# An antibody Fv against an archaeal lipoate–protein ligase

The surface this antibody covers has a glutamate-rich helix on one side and, beside it, strands and a loop bearing aromatic and charged side chains. It belongs to an archaeal lipoate–protein ligase, possibly just one domain of the enzyme. All structures and binding effects here are computed, and none is measured.

The target sequence: MKKEVTTKKAGGKLLRVKVDYTGDTINNVVLGGDFFMHPEEKIEELENSLKNTKVADVKKRVYEVVDGVVLYGVDADTIVESVLEAAK

The starting heavy and light chains: VH: QVQLVQSGGEVKKPGASVKVSCKASGYPKPLLSSSWVRQAPGQGLEWMGWISERFYSAKYAQKVQGRVSMTIDTHTSTANMELRSLRSDDTAVYYCAKVVIRETPKGDYIYMSVWGQGTTVTVSS VL: DVVMTQSPLSLPVTLGQPASISCRSSQSYDGDLPPLVLSWFQQRPGQSPRRLIYKVSNRDSGVPDRFSGSGSGTDFTLKISRVEAEDVGVYYCMQSLDSNPTFGGGTKVEIK

Folding the sequences together gives this model.
Amino acid sequence: MKKEVTTKKAGGKLLRVKVDYTGDTINNVVLGGDFFMHPEEKIEELENSLKNTKVADVKKRVYEVVDGVVLYGVDADTIVESVLEAAK
Amino acid sequence: QVQLVQSGGEVKKPGASVKVSCKASGYPKPLLSSSWVRQAPGQGLEWMGWISERFYSAKYAQKVQGRVSMTIDTHTSTANMELRSLRSDDTAVYYCAKVVIRETPKGDYIYMSVWGQGTTVTVSS
Amino acid sequence: DVVMTQSPLSLPVTLGQPASISCRSSQSYDGDLPPLVLSWFQQRPGQSPRRLIYKVSNRDSGVPDRFSGSGSGTDFTLKISRVEAEDVGVYYCMQSLDSNPTFGGGTKVEIK
């Protein structure tokens, strides 16, 4: 099942989350929008860490990847919330 | 730290093909996207194309369209670029670079970060 | 393609003095284009390029704070506040609208 969620928190940048999922398992995630991460390779690492992942594990995986990452226009909780919303 | 290590230099005749490889190491995840840039002697940087296993797509610069193929083997984290039907003006140093492709409402764009050491390709009779 | 025009082509500079490199695009980045997609690269003699600046004004990891980037619209600048001997090389700007990157022609920085 494929779903897209777009989120923009006040004072933040646009986050677009595209999820392909089956039941409670996320098959693939794409993170788009105007937000940024430095190093930017962490965007790819985050997407890869969420492949074949249970919805229940999303928060743990996001926090593990973004530890020590500079986030521009988005925070870790917004990323988690948007992925979970897209996987509903 | 991420490092990109490229294959050794090559001398080719006009009409031949060359394949340059680029292996990522020190990267905790597979190499998913790579770009190739060349630099003719005494000249500036010329983008050749990128490939992404994240988006299952590739884009090639108009000047080399039809003569270039790019692949990534994500198991070995190795990018390959093949340039066919070589001409003398293909003589250059060929660089691979790690790229991240970003989809935004205003368009898609790339960031190039880490570059390989370069591979000299000489095309002569 | 977006054309990036750098000036000057050659920039001789005295050690310890500032240097300023200009990059001008054929398309504006304030209107319909993201103003945040311009990078600067340094290529020391005999070496591969190294990223200095991403998103117009952000220094990459490990880049000394004497390097700064600025600009908007069509006009972008790389500044070196105090040139050191290790700063000799060619500097390139790059934009990547529509995942189609183009480089400026380069600015050669030399110690005079």

Numbering runs sequentially along each chain. Antibody residues are marked heavy or light; all others are the target's. At the outset, the heavy chain covers the helix from E40 to E47 and the loop around G33, while the light chain faces F36, H38 and Y72. Each design makes one substitution in the parent sequence, meaning the best sequence so far.

## Heavy L to K at position 31

Does a lysine suit this spot in CDR-H1? Predicted binding hardly moves, and the parent sequence stays. The leucine has no steady contact, whereas the lysine rests against E44 and N48 but nears the like charge of K51. Heavy R54 gains a hydrogen bond, while heavy K29, L32 and S33 lose helix contacts, so gains and losses may cancel.

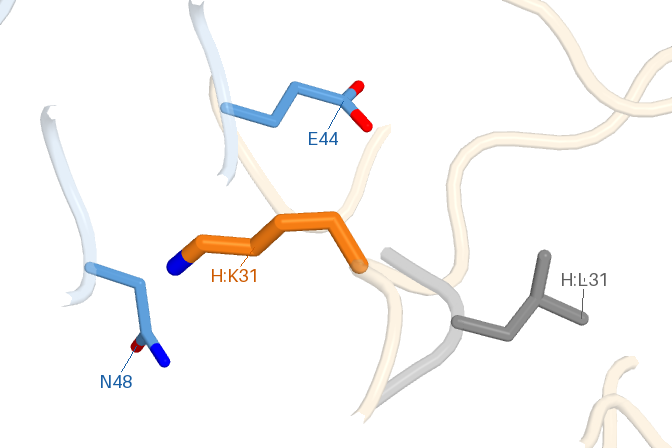
Heavy L to K at position 31 near E44 and N48, with the old side chain gray, the new one orange and target residues blue. Each close-up shows one of several predicted models, with close polar atoms joined by dashes; the text counts only contacts that most of the models share.

## Heavy L to K at position 32

What about the same substitution one residue along? It is predicted to diminish binding sharply and is dropped. The leucine lies against E44, but with lysine the complex cannot be modelled confidently, leaving no contacts to interpret. Perhaps the leucine helps hold the loop's shape.

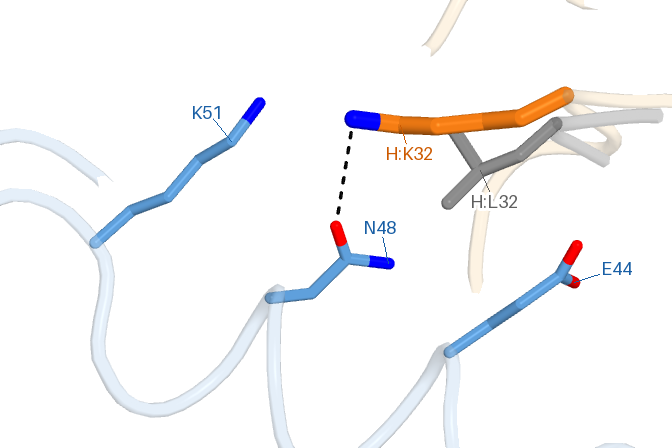
Heavy L to K at position 32, with target E44, N48 and K51.

## Light K to I at position 55

How does a branched hydrophobic residue fare in CDR-L2? Isoleucine is predicted to diminish binding, so lysine stays. Both touch the F36 ring. However, light Y54 loses its hydrogen bond to Y72 as light N58 gains one, and heavy S33 and R102 each lose a hydrogen bond. The cost may come from these wider shifts.

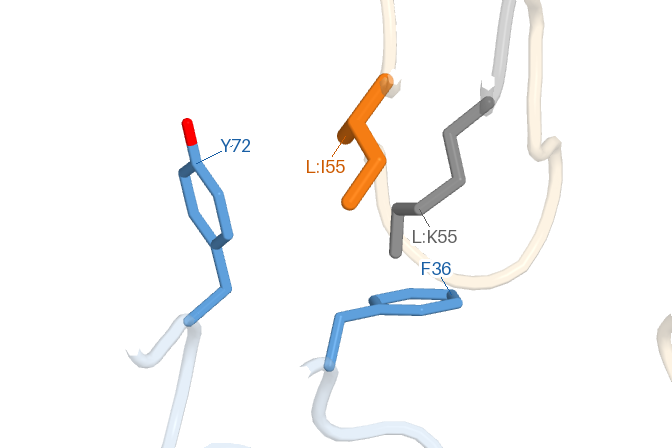
Light K to I at position 55, with target F36 and Y72.

## Light S to R at position 61

Would a long, positive side chain matter further along CDR-L2? Computed binding is about level, and the parent sequence stands. Serine grazes H38, and arginine only brushes H38 and P39, apparently finding no firm partner.

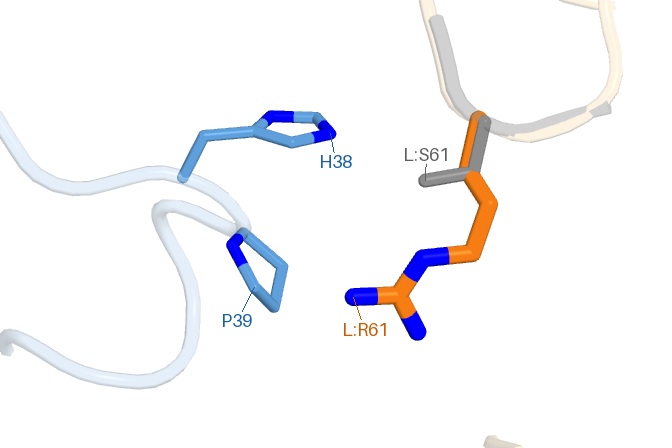
Light S to R at position 61, with target H38 and P39.

## Heavy K to M at position 29

What happens when this CDR-H1 residue loses its charge? The substitution is predicted to boost binding and enters the parent sequence. Lysine lies against E45 without forming a salt bridge, while methionine spreads across E44, E45 and N48. A neutral chain may settle more easily on their carbon atoms, even though heavy L32 and R102 give up some contacts.

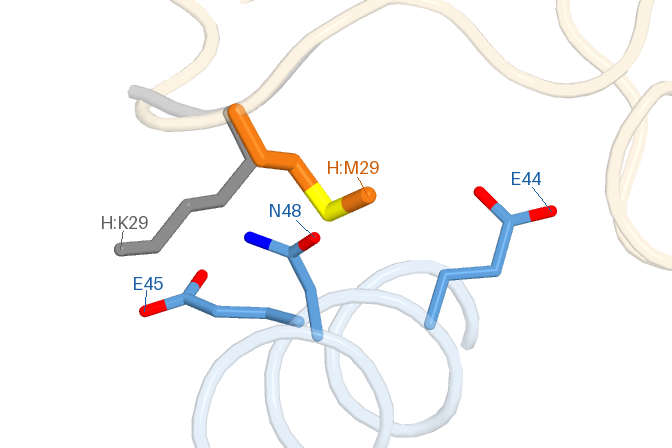
Heavy K to M at position 29, with target E44, E45 and N48.

## Heavy A to T at position 58

Does a slightly larger, polar residue in CDR-H2 make a difference? Threonine is predicted to boost binding and is carried forward. Neither residue touches the target steadily. Heavy Y27 gains a hydrogen bond to the E41 backbone, hinting at an indirect effect, but the local contacts offer no explanation.

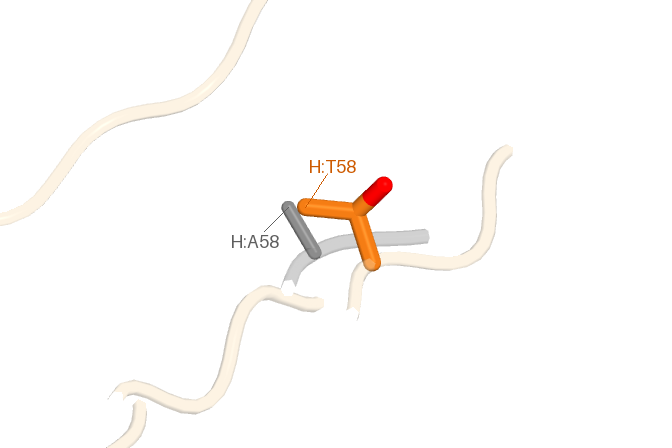
Heavy A to T at position 58, with no target residue close enough to draw.

## Light N to F at position 58

What does an aromatic ring do in CDR-L2? Predicted binding stays much the same, and the substitution is set aside. Asparagine has no steady partner, while phenylalanine meets H38 and Y72. Heavy P105 and light Y54 also add contacts, but heavy S113 loses its hydrogen bond to E41, which may offset them.

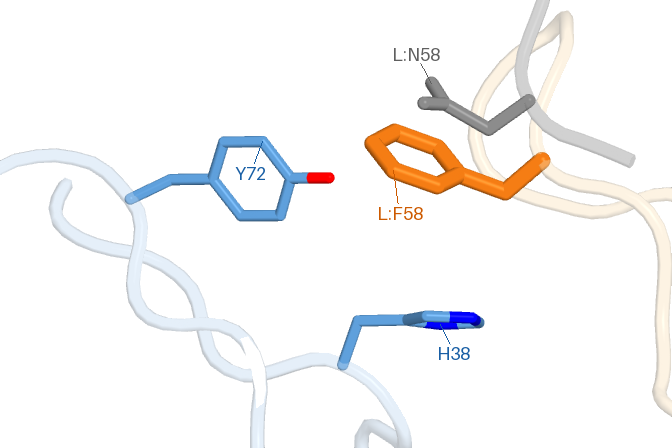
Light N to F at position 58, with target H38 and Y72.

## Heavy M to R at position 29

How does arginine compare with methionine here? It is predicted to diminish binding greatly, so methionine remains. Arginine forms a salt bridge with E45 but gives up E44 and N48. Heavy Y27, P28 and R54 lose contacts too, although CDR-H3 gains some. As with the original lysine, a long positive side chain seems to sit poorly here, despite the acidic surroundings.

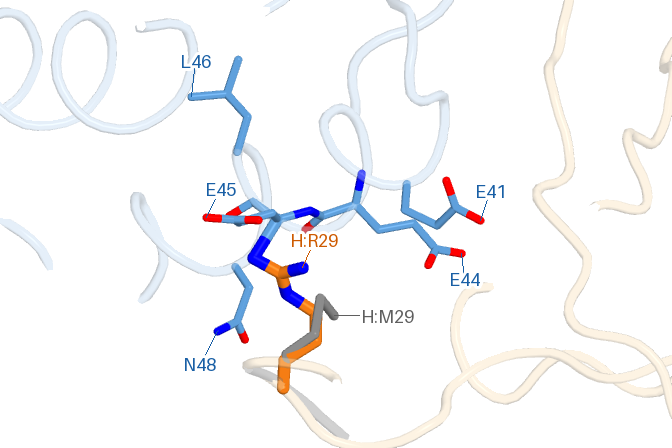
Heavy M to R at position 29, with target E41, E44, E45, L46 and N48.

## Heavy E to D at position 103

Does the length of this CDR-H3 acid matter? The prediction is essentially unchanged, and glutamate is retained. The salt bridge moves from K18 to R16, the backbone hydrogen bond with G33 persists, and heavy Y27 loses its bond to the E41 backbone. Either basic neighbour seems an adequate partner.

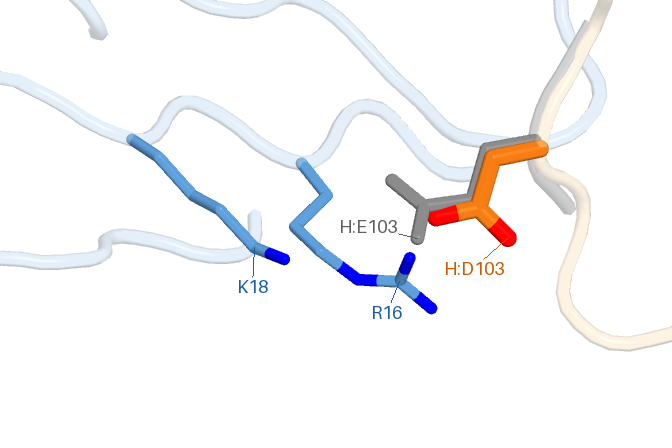
Heavy E to D at position 103, with target R16 and K18.

## Heavy P to S at position 105

What follows from exchanging a CDR-H3 proline for serine? This design is predicted to boost binding and becomes the parent sequence. Proline rests on L14, whereas serine hydrogen-bonds to D34 through both backbone and side chain. Its amide hydrogen and hydroxyl, which proline lacks, plausibly explain the gain. Heavy E103 also picks up a salt bridge with R16.

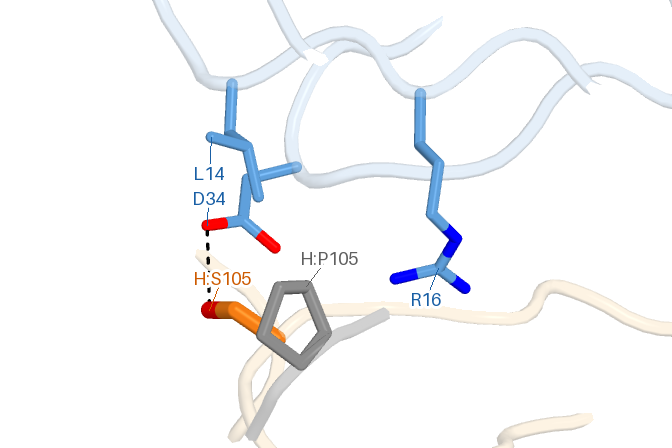
Heavy P to S at position 105, with target L14, R16 and D34.

## Heavy L to K at position 31, in the current parent sequence

How does this lysine behave in its new surroundings? Now it is predicted to diminish binding, and leucine stays. The leucine still has no steady contact. Lysine again approaches K51, this time without resting on the helix, and heavy M29 loses E44, E45 and N48. The repulsion may now go uncompensated, a reminder that a substitution's effect can depend on its background.

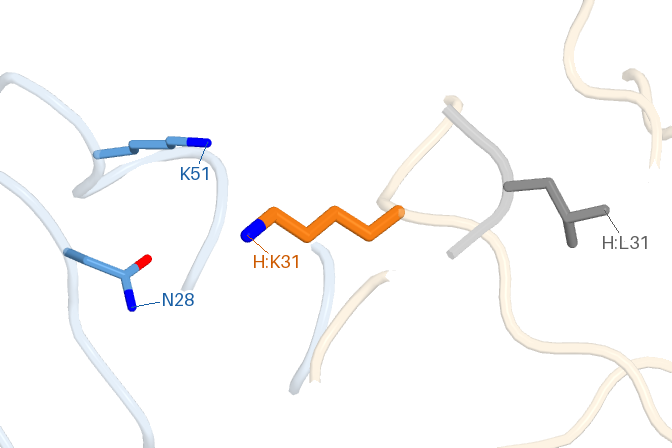
Heavy L to K at position 31, with target N28 and K51 and the old binder laid onto the new pose.

## Heavy M to S at position 29

What if this side chain is small and polar? Serine makes little predicted difference, so the parent sequence keeps methionine. Of methionine's partners only N48 remains, while heavy L32 returns to E44. Taken with lysine and arginine, this suggests that avoiding a long positive side chain matters more than methionine's broad contact.

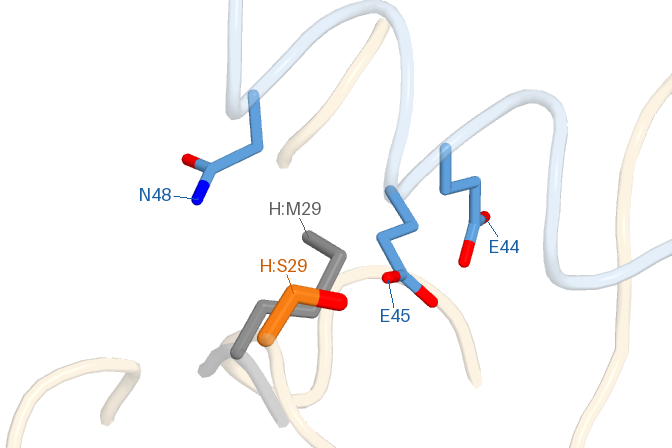
Heavy M to S at position 29, with target E44, E45 and N48.

## Heavy P to T at position 28

How does CDR-H1 respond when its proline becomes threonine? Modelled binding holds steady, and proline is kept. Close contact with E45 gives way to a hydrogen bond with the same residue, and heavy L32 regains E44. The two ways of meeting E45 appear roughly equivalent.

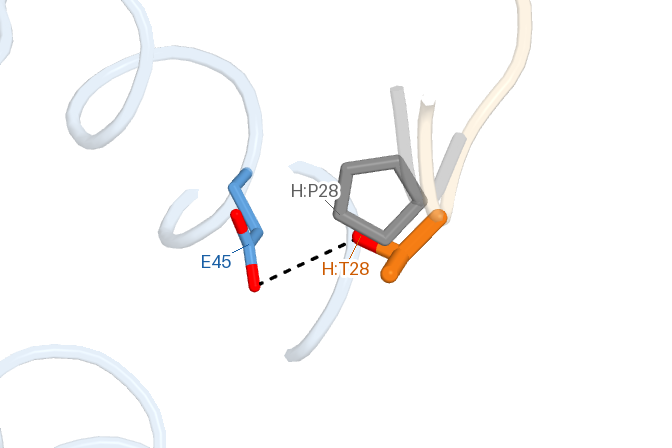
Heavy P to T at position 28, with target E45.

## Light D to Y at position 32

What does swapping an acid for an aromatic do in CDR-L1? Predicted binding is about the same, and aspartate stays. Neither side chain makes steady contact with the target, which probably accounts for the indifference.

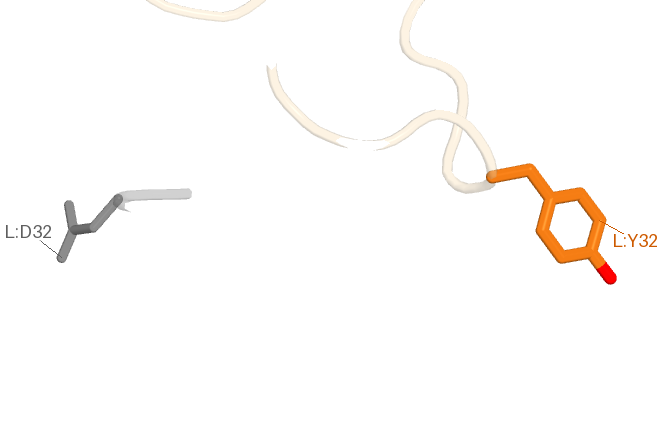
Light D to Y at position 32, with the old binder laid onto the new pose and no target residue close enough to draw.

## Heavy R to T at position 54

What comes of a short, neutral residue at this CDR-H2 position? A large loss of binding is predicted, and the substitution is discarded. Arginine lies along E47, forms a salt bridge with it and hydrogen-bonds to the backbone of target L31. Threonine merely skims E44 and E47, and heavy P28 loses E45. Both reach and charge seem to be needed to tie helix and strand to the antibody.

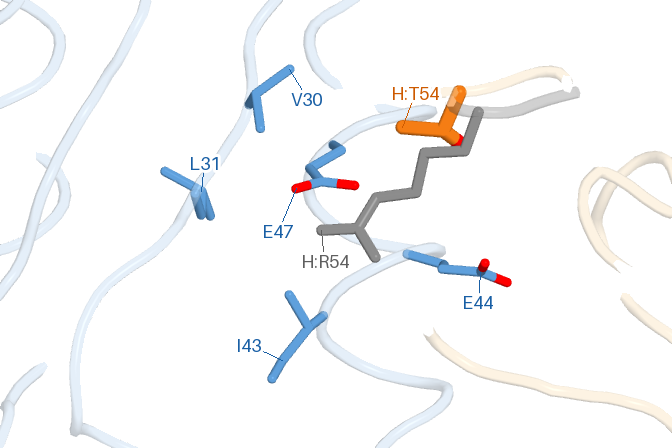
Heavy R to T at position 54, with target V30, L31, I43, E44 and E47.

## Heavy R to M at position 102

And what of replacing an arginine in CDR-H3? Methionine is predicted to boost binding and joins the parent sequence. Arginine hydrogen-bonds to the G33 and F35 backbone and touches I43. Methionine forgoes those bonds and nestles against G32, F35 and I43, while heavy E103 gains close contact with R16. This largely nonpolar patch probably prefers a hydrophobic chain to a charge that must shed its water.

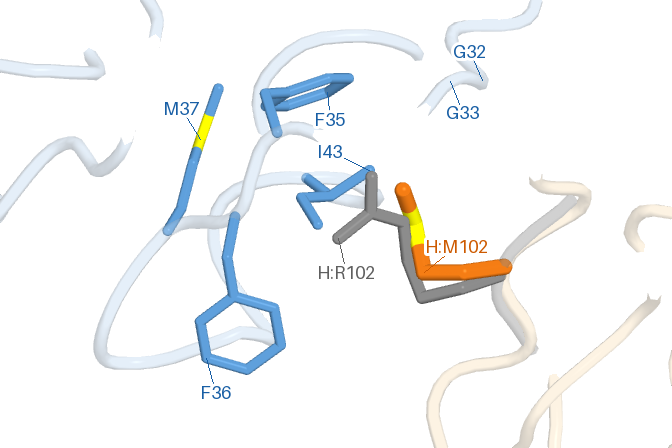
Heavy R to M at position 102, with target G32, G33, F35, F36, M37 and I43.

## Heavy E to Y at position 103

What happens if the neighbouring acid becomes aromatic? Computed binding shows no real change, and glutamate remains. Tyrosine loses the contact and salt bridge with R16 but preserves the backbone hydrogen bond with G33, while heavy R54 gains contact with E44. Since glutamate, aspartate and tyrosine all keep that bond, the backbone may matter more than the side chain.

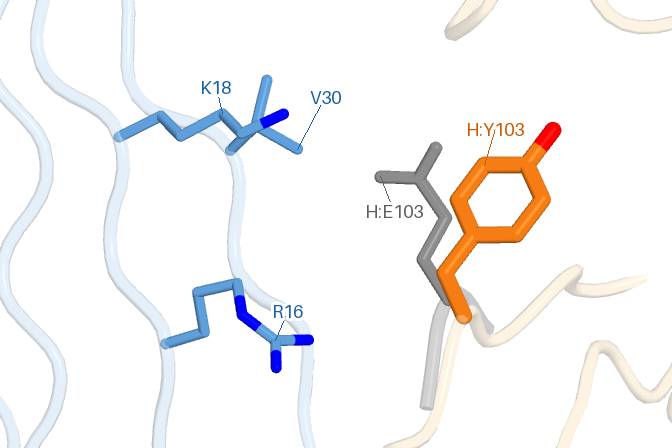
Heavy E to Y at position 103, with target R16, K18 and V30.

## Heavy Y to L at position 27

How does leucine compare with this CDR-H1 tyrosine? The two come out about even in predicted binding, so tyrosine stays. It rests on E41 and hydrogen-bonds to E44, while leucine has no steady contact. Those interactions apparently add little, perhaps because other residues also engage both glutamates.

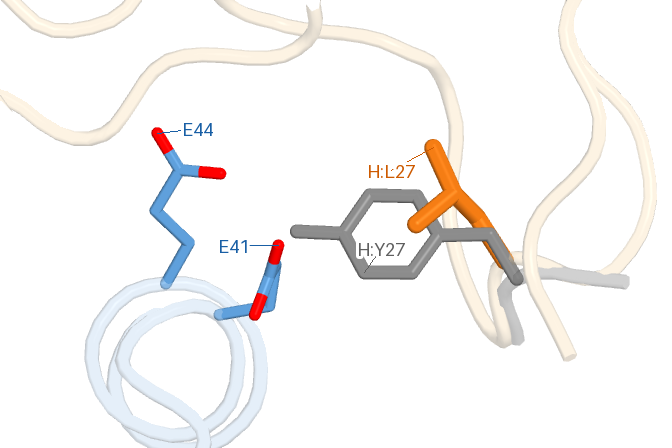
Heavy Y to L at position 27, with target E41 and E44.

## The best design

The best design carries four heavy-chain substitutions: K to M at position 29, A to T at position 58, R to M at position 102 and P to S at position 105. It is predicted to bind far better than the starting antibody, and its interface is modelled with confidence.

Its sequences: VH: QVQLVQSGGEVKKPGASVKVSCKASGYPMPLLSSSWVRQAPGQGLEWMGWISERFYSTKYAQKVQGRVSMTIDTHTSTANMELRSLRSDDTAVYYCAKVVIMETSKGDYIYMSVWGQGTTVTVSS VL: DVVMTQSPLSLPVTLGQPASISCRSSQSYDGDLPPLVLSWFQQRPGQSPRRLIYKVSNRDSGVPDRFSGSGSGTDFTLKISRVEAEDVGVYYCMQSLDSNPTFGGGTKVEIK

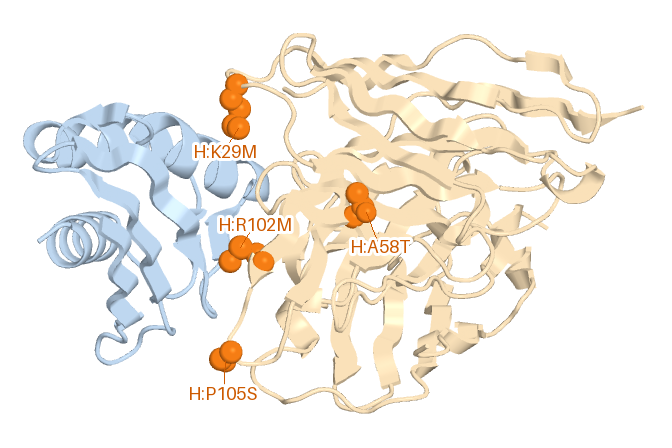
The whole final complex, with the target pale blue, the antibody pale orange and side chains that differ from the start as orange spheres.

## What this target wants from a binder

The predictions favor a long, positive arginine at heavy 54 for E47 and the target L31 backbone, a hydrophobic methionine at heavy 102 against F35 and I43, and a small hydrogen-bond donor at heavy 105 for D34. Heavy 29 does best uncharged, as methionine or serine. Threonine is preferred at heavy 58, for reasons that remain unclear.

Other contacts support the modelled interface but are untested by substitution. Heavy K98 and light R51 form salt bridges with E44 and E40, heavy S33 and S113 hydrogen-bond to the helix, and heavy V100 lies against it. Heavy Y111 and light Y54 bring aromatic rings to F36. Heavy 27, 28 and 103 and light 32, 58 and 61 tolerate the alternatives tried.

The predictions argue against shortening heavy R54 to threonine, putting isoleucine at light 55, or placing lysine or arginine at heavy 29 and lysine at heavy 31 or 32. Acidic as the helix is, they favor positive charge only at particular positions, with neutral side chains along this stretch of CDR-H1.